Client: The target is toxin Doc from Candidatus Anoxychlamydiales bacterium: MKTYFLSYEQILFIHKNQIKNYGGIYSIRDKNLLKSAIAQPKITFKGKYLHPNIFQMAAAYLFHIVNNHPFIDGNKRTGLVAALIFLEINNIVFKESNEKVEKNVLKIAQGKMDKNEIAIWLKSRSK

The starting nanobody is: QVQLQESGGGLVQAGGSLRLSCAASGNTFFIYRMGWYRQAPGKEREFVAAILRDGNTDYADSVKGRFTISRDNAKNTVYLQMNSLKPEDTAVYYCASLANLYWGQGTQVTVSS

The predicted pose of the binder on its target:
């Protein structure tokens, strides 16, 4: 019933981990765009979530971190891992091949995959 | 930064029991969900069991009723009690953190006929 969201500090820990393990510059490019991206999954209008289910919320983390480009490096990796961690702290495990994940995250960054399509993909590969 | 260290593997006869431990250190957010996976020679790594900080558990069908996952949040340690072991349970067992972001080095379990 209750949805657990990621904090600003938890997103920064994810980013640091991705930079440490896979390279790049550990730096925020735009703090306001970062705050905007991580607020999207829990945003409400008239007392209702604009992203009304877990998969749409996860898609919002992935989409907005990738496309707001709040970090110097690691936006794609951080957006993906944030979405996966959000699913897991809400009792959902996503499993997909590395090849498909890389393809879809690239499509998201290129504007070829919207939040609804992301949510459908995440749901189709989650248990 | 999270470090995971498995222990408790070994050689056991079929029908026997083993208890694996996974001690975690570092950022406790990333051990909110902890899991066990195993990999037999020549096979893909497969899910065995997982436990959330609040105690919710999940098991692969192949181990339900024989394996029990538990955790001690004060010690940041997760346990896998393996009963009624079968030769097909032979594998390297790995501990994994939230979203499989961190892995231990693995502990060998060998079940003889």
């Amino acid at each position: 019933m209750k949805t657990y969201f990621l904090s600003y500090e938890q997103i920064l820990f994810i980013h640091k981990n991705q930079i440490k393990n896979y390279g790049g510059i550990y730096s925020i490019r735009d703090k306001n765009l970062l705050k905007s991206a991580i607020a999207q999954p829990k945003i409400t209008f008239k007392g209702k979530y604009l992203h009304p289910n877990i998969f749409q919320m996860a898609a919002a983390y992935l989409f907005h971190i990738v496309n707001n480009h709040p970090f110097i490096d690691g936006n794609k990796r951080t957006g993906l891992v944030a979405a996966l961690i959000f699913l897991e702290i809400n009792n959902i495990v996503f499993k997909e091949s590395n090849e498909k994940v890389e393809k879809n995250v690239l499509k998201i960054a290129q504007g070829k995959m919207d939040k609804n399509e992301i949510a459908i993909w995440l749901k189709s590969r989650s248990k | 930064q999270v470090q995971l260290q498995e222990s408790g593997g070994g050689l056991v006869q079929a029908g026997g029991s083993l208890r694996l431990s996974c001690a975690a250190s570092g950022n406790t957010f990333f051990i909110y969900r902890m899991g066990w996976y195993r990999q037999a020679p020549g096979k893909e790594r497969e899910f065995v069991a997982a436990i959330l900080r609040d105690g919710n558990t999940d098991y692969a069908d192949s181990v339900k009723g024989r394996f029990t996952i538990s955790r001690d949040n004060a010690k940041n340690t997760v346990y896998l009690q393996m009963n009624s072991l079968k030769p097909e349970d032979t594998a390297v067992y790995y501990c994994a953190s939230l979203a499989n972001l961190y892995w231990g080095q693995g502990t060998q379990v060998t079940v003889s006929s």

Consultant: Every structure and binding outcome here is a computed prediction, not an experimental measurement.

Client: Numbering sequentially along each chain, how does the first trial fare, with L98→F and Y102→N in the nanobody's CDR3?

Consultant: It is predicted to bind worse than the start. L98 lies against the target's I85, E88 and I89, and Y102 hydrogen-bonds to the target's N17. The variant cannot be placed reliably, and either substitution could be responsible.

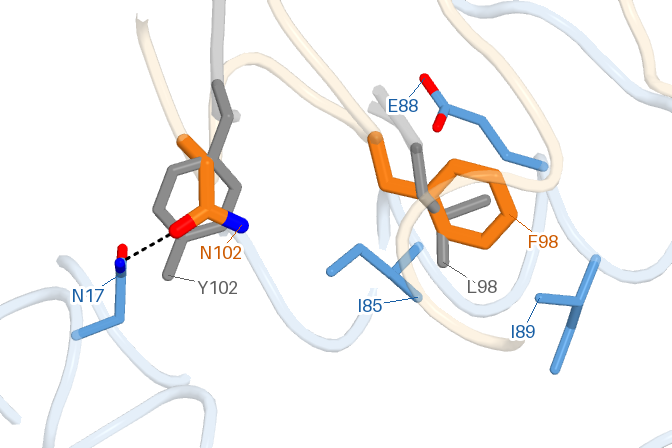
L98→F and Y102→N near target N17, I85, E88 and I89, with old side chains gray, new ones orange and target residues blue. Dashes in these pictures mark polar contacts in a single prediction; the discussion ignores those that don't recur across predictions.

Client: What about F29→V in CDR1?

Consultant: Computed binding goes down. F29 covers a largely hydrophobic patch formed by the target's L6, Q10, I85 and I89. No dependable pose emerges with valine, which is probably too small to span it.

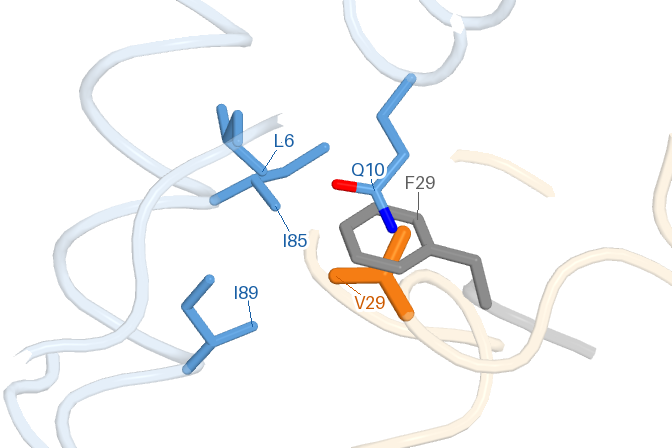
F29→V beside target L6, Q10, I85 and I89.

Client: And N56→Y in CDR2?

Consultant: That ranks lower. N56 makes no consistent contact with the target, and the variant's placement is uncertain, so the contacts do not explain the loss.

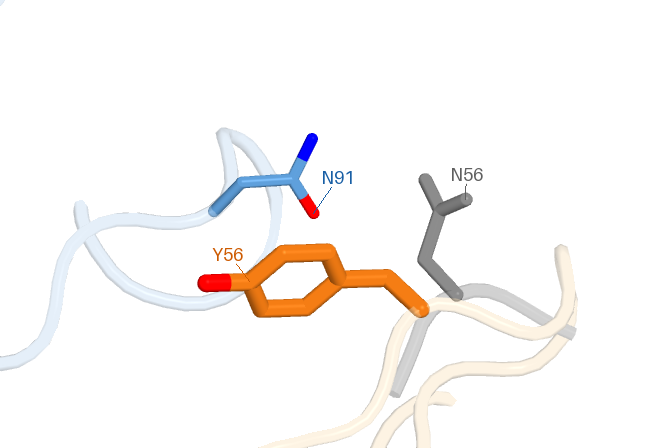
N56→Y near target N91.

Client: What does L98→W do on its own?

Consultant: Predicted affinity decreases, and the start remains the running best. Leucine fits against the target's I85, E88 and I89, whereas tryptophan yields no trustworthy pose. Together with the phenylalanine trial, this suggests limited room for a ring.

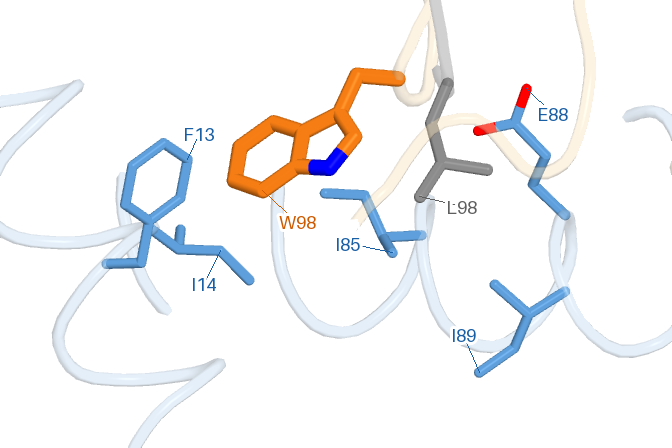
L98→W with target F13, I14, I85, E88 and I89.

Client: How about L52→M in CDR2 together with L98→I?

Consultant: The pair is predicted to bind better and becomes the running best. L52 only grazes the target's E88 and N91, while M52 settles against I89. I98 keeps the contacts with I85 and E88 but gives up I89. Flexible methionine may take over that hydrophobic surface, though neither substitution can be credited alone.

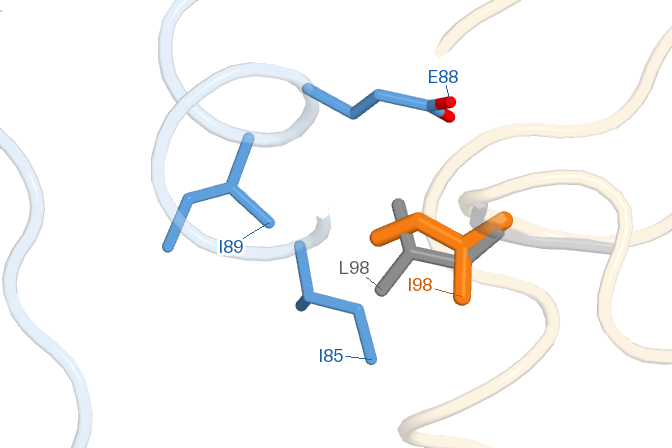
L98→I beside target I85, E88 and I89.

Client: On that design, what happens with L101→Y in CDR3?

Consultant: It ranks far worse. In the running best, L101 rests on the target's V81, a natural pairing of aliphatic side chains. The tyrosine variant has no reliable pose, perhaps because its ring fits that spot poorly.

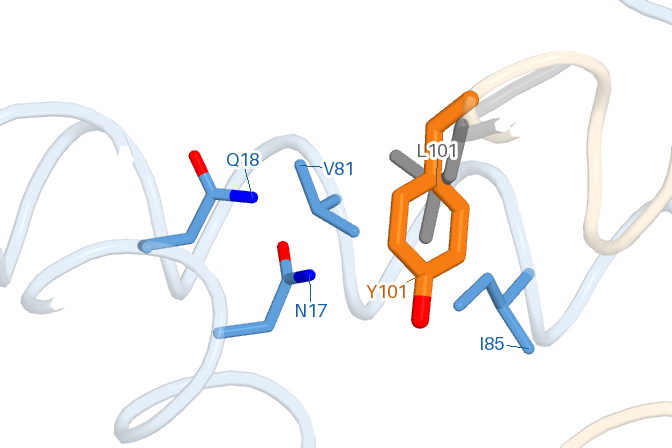
L101→Y, overlaid on the earlier design's pose, with target N17, Q18, V81 and I85.

Client: And I31→L in CDR1?

Consultant: Computed binding goes up, and L31 is carried forward. Neither residue touches the target consistently, although the nanobody's Y102 now also leans against the target's N17. Any benefit is probably indirect, perhaps through loop shape.

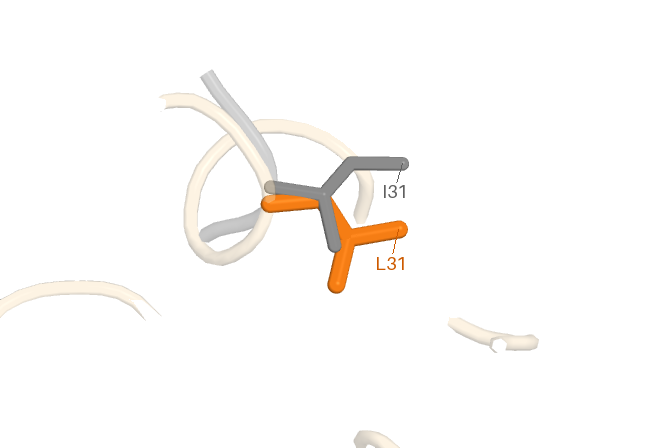
I31→L, with no target residue close enough to draw.

Client: What comes of Y32→V in CDR1 with L101→F?

Consultant: Predicted affinity decreases sharply. Y32 sits against the target's I89, which the shorter valine hardly reaches. F101 retains V81 and adds N17, while the nanobody's Y102 stops leaning on N17. Lost cover over I89 or a competing ring at 101 could each contribute.

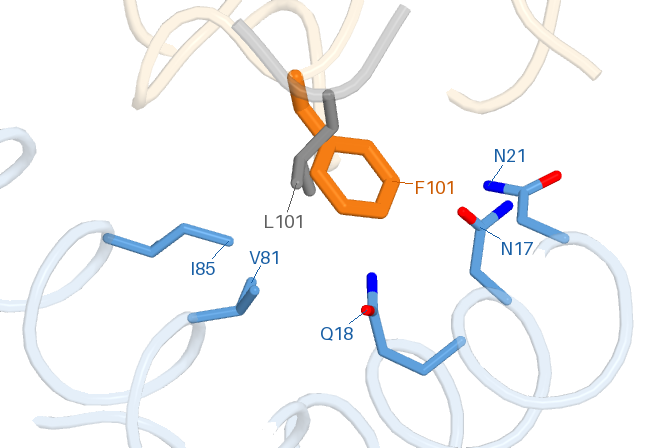
L101→F among target N17, Q18, N21, V81 and I85.

Client: How do F29→R and L101→N fare together?

Consultant: They rank far lower, with no credible pose. F29 contacts the target's L6, Q10, I14 and I85, and L101 contacts V81. Putting charged or polar groups on these mostly nonpolar surfaces is likely costly, but their effects cannot be separated here.

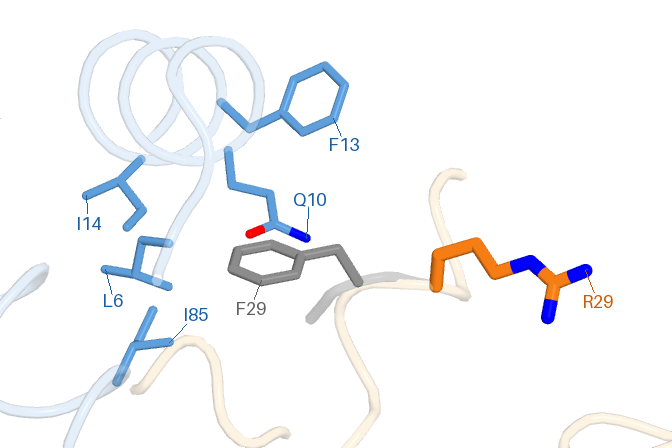
F29→R, overlaid on the earlier design's pose, with target L6, Q10, F13, I14 and I85.

Client: And L101→D by itself?

Consultant: It is predicted to bind much worse. Aspartate trades the V81 contact for a hydrogen bond to the target's Y22, and the nanobody shifts. Its F29 and F30 pick up I89 and I85 respectively, but F29 loses I14 and I98 loses I85. Its R33 also forfeits a salt bridge to E88 and approaches the target's like-charged K95. The new hydrogen bond apparently cannot repay those losses.

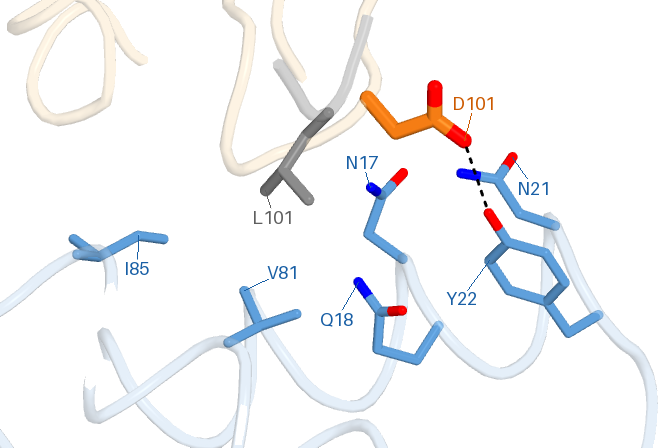
L101→D with target N17, Q18, N21, Y22, V81 and I85.

Client: What does A99→V in CDR3 do?

Consultant: Predicted affinity increases greatly, making this the running best. A99 offers a backbone hydrogen bond to the target's E88. Valine keeps it and nestles against L84, I85 and E88, although the nanobody's Y102 loses its packing against N17. The extra methyl groups probably fill hydrophobic space that alanine leaves open.

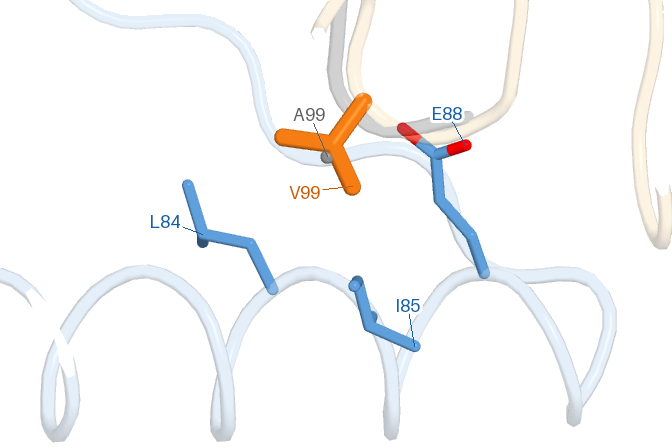
A99→V beside target L84, I85 and E88.

Client: From there, what about F30→I and R33→Y in CDR1?

Consultant: Computed binding goes down steeply, and the pose becomes uncertain. F30 lies against the target's F13 and N17, and R33 forms the salt bridge with E88. The pair removes both an aromatic partner and a complementary charge, and either might matter.

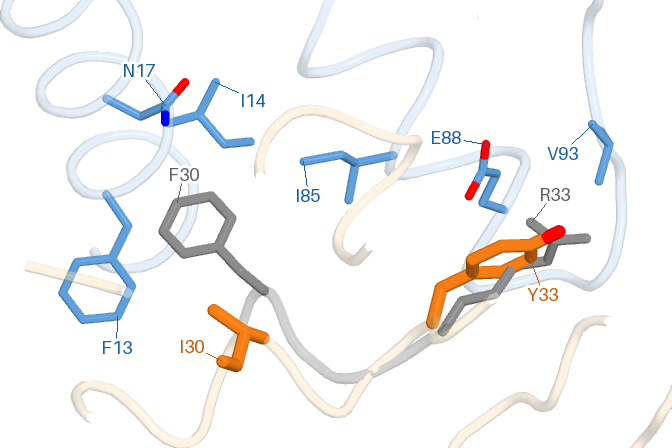
R33→Y and F30→I, overlaid on the earlier design's pose, with target F13, I14, N17, I85, E88 and V93.

Client: And F30→L with Y102→N?

Consultant: That ranks far worse. L30 keeps the target's F13 but loses N17, and N102 merely brushes N17 where tyrosine makes a hydrogen bond. The nanobody's F29 also loses F13. Its Q1 gains a hydrogen bond to N17 and contact with K20, seemingly too little to replace the two rings.

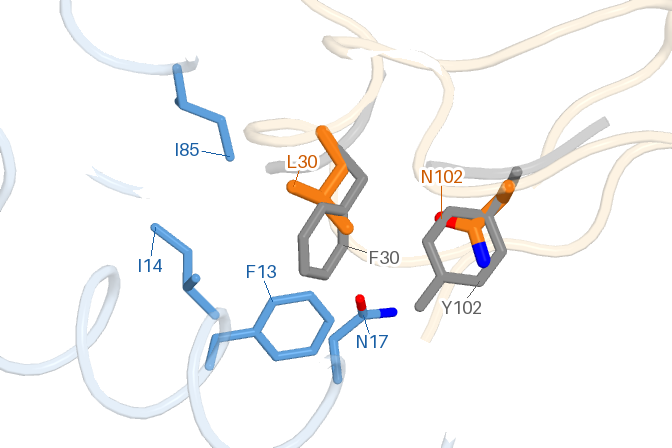
F30→L and Y102→N near target F13, I14, N17 and I85.

Client: How does N27→F in CDR1 turn out?

Consultant: It is predicted to bind far worse. N27 rests against the target's F13, but phenylalanine finds no lasting contact, and the nanobody moves. Its Y32, R53 and D54 gain I85, Y4 and N91 respectively, while F29 loses L6, Q10 and F13. The bulkier residue may dislodge F29 from its patch.

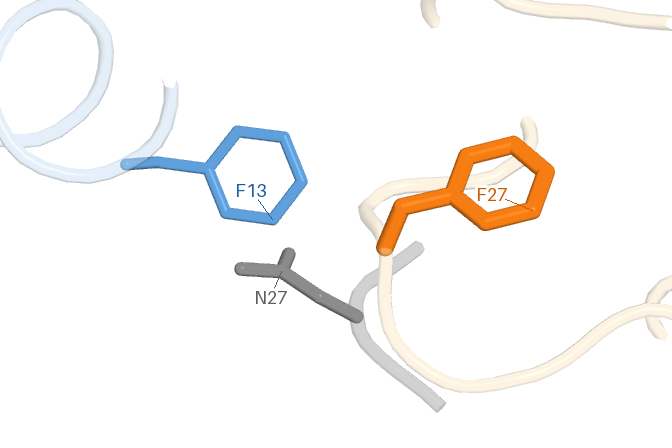
N27→F with target F13.

Client: What about D58→S in CDR2 with Y102→G?

Consultant: Predicted affinity decreases substantially, and no convincing pose is found. D58 has no regular target contact, whereas Y102 hydrogen-bonds to the target's N17. Glycine cannot supply that side-chain bond, making it the likelier cause, though this is not isolated.

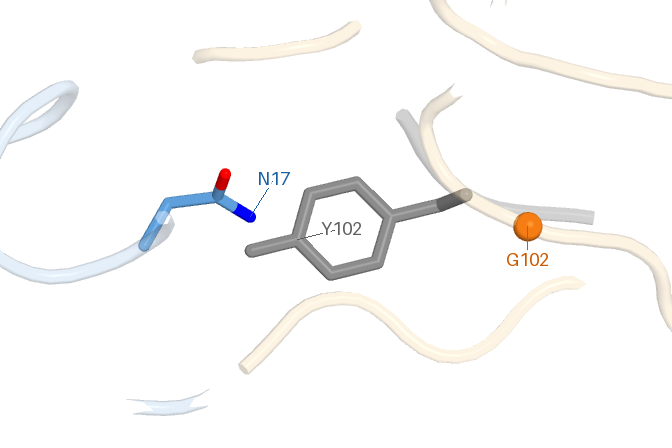
Y102→G, overlaid on the earlier design's pose, with target N17.

Client: And F29→L with V99→G?

Consultant: The variant ranks much lower and cannot be positioned reliably. F29 spans the target's L6, Q10, F13, I14 and I85, while V99 meets L84, I85 and E88. Both substitutions shrink hydrophobic anchors, and glycine may also loosen the backbone that bonds to E88.

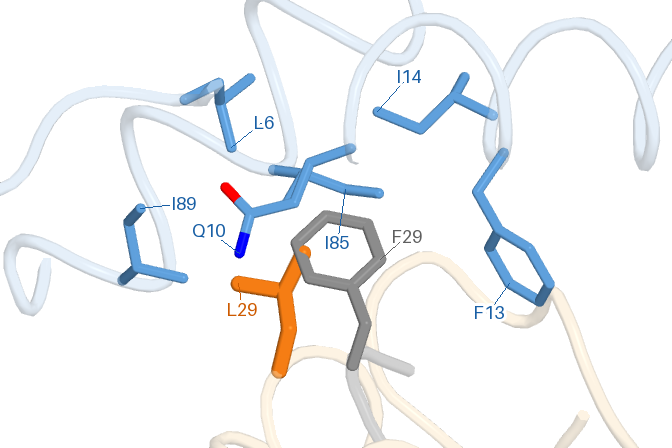
F29→L among target L6, Q10, F13, I14, I85 and I89.

Client: What happens with Y32→W and I98→M?

Consultant: Computed binding goes down. W32 keeps the target's I89 and adds Y4, M98 adds I89 to I85 and E88, and the nanobody's R33 reaches V93. However, its F29 loses F13 and I14, and M52 loses I89. The new contacts may come at the expense of better ones.

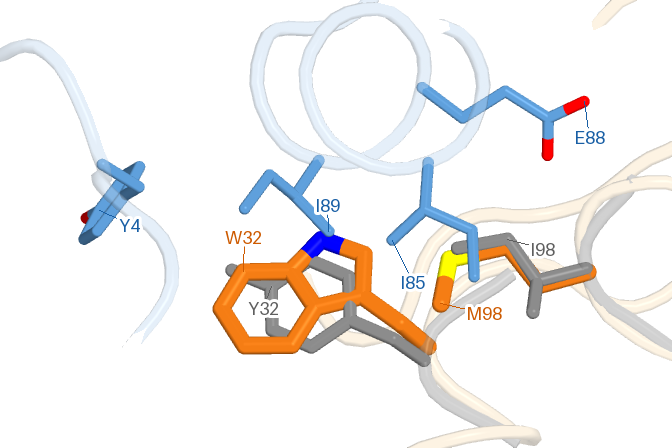
I98→M and Y32→W with target Y4, I85, E88 and I89.

Client: Which design comes out best overall?

Consultant: The one carrying I31→L, L52→M, L98→I and A99→V. It ranks far higher than the start, and its interface is predicted with confidence.

Its sequence is: QVQLQESGGGLVQAGGSLRLSCAASGNTFFLYRMGWYRQAPGKEREFVAAIMRDGNTDYADSVKGRFTISRDNAKNTVYLQMNSLKPEDTAVYYCASIVNLYWGQGTQVTVSS

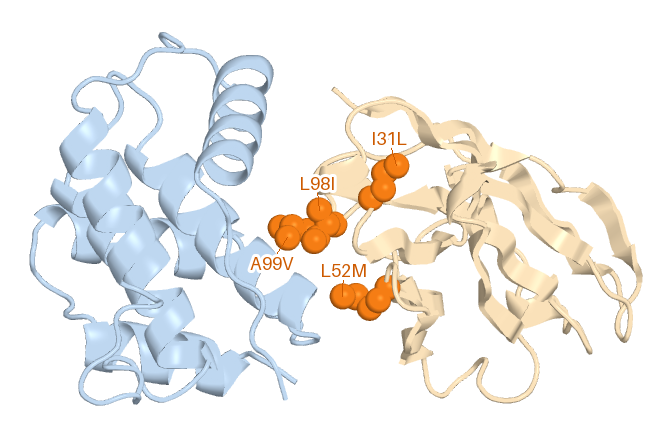
The whole final complex, with the target pale blue, the nanobody pale orange and side chains that differ from the start as orange spheres.

Client: So what does this target want from a binder?

Consultant: The predictions favor close hydrophobic cover of its helices, supported by a few polar links. In CDR1, that means F29 across the target's L6, Q10, F13, I14 and I85, with F30 and a compact N27 beside F13. The binder's Y32 and M52 share I89, and L31 seems to help indirectly. In CDR3, they favor branched aliphatic residues: I98 against I85 and E88, V99 against L84, I85 and E88, and L101 against V81. The target's E88 is matched by R33's positive charge and V99's backbone, and its N17 by Y102's hydrogen bond.

They disfavor shrinking F29, adding large rings at binder positions 27, 56 or 98, and placing aromatic, polar or charged residues at 101. The preferences at 30, 32, 33, 52 and 102 are less certain, because those positions change only in pairs.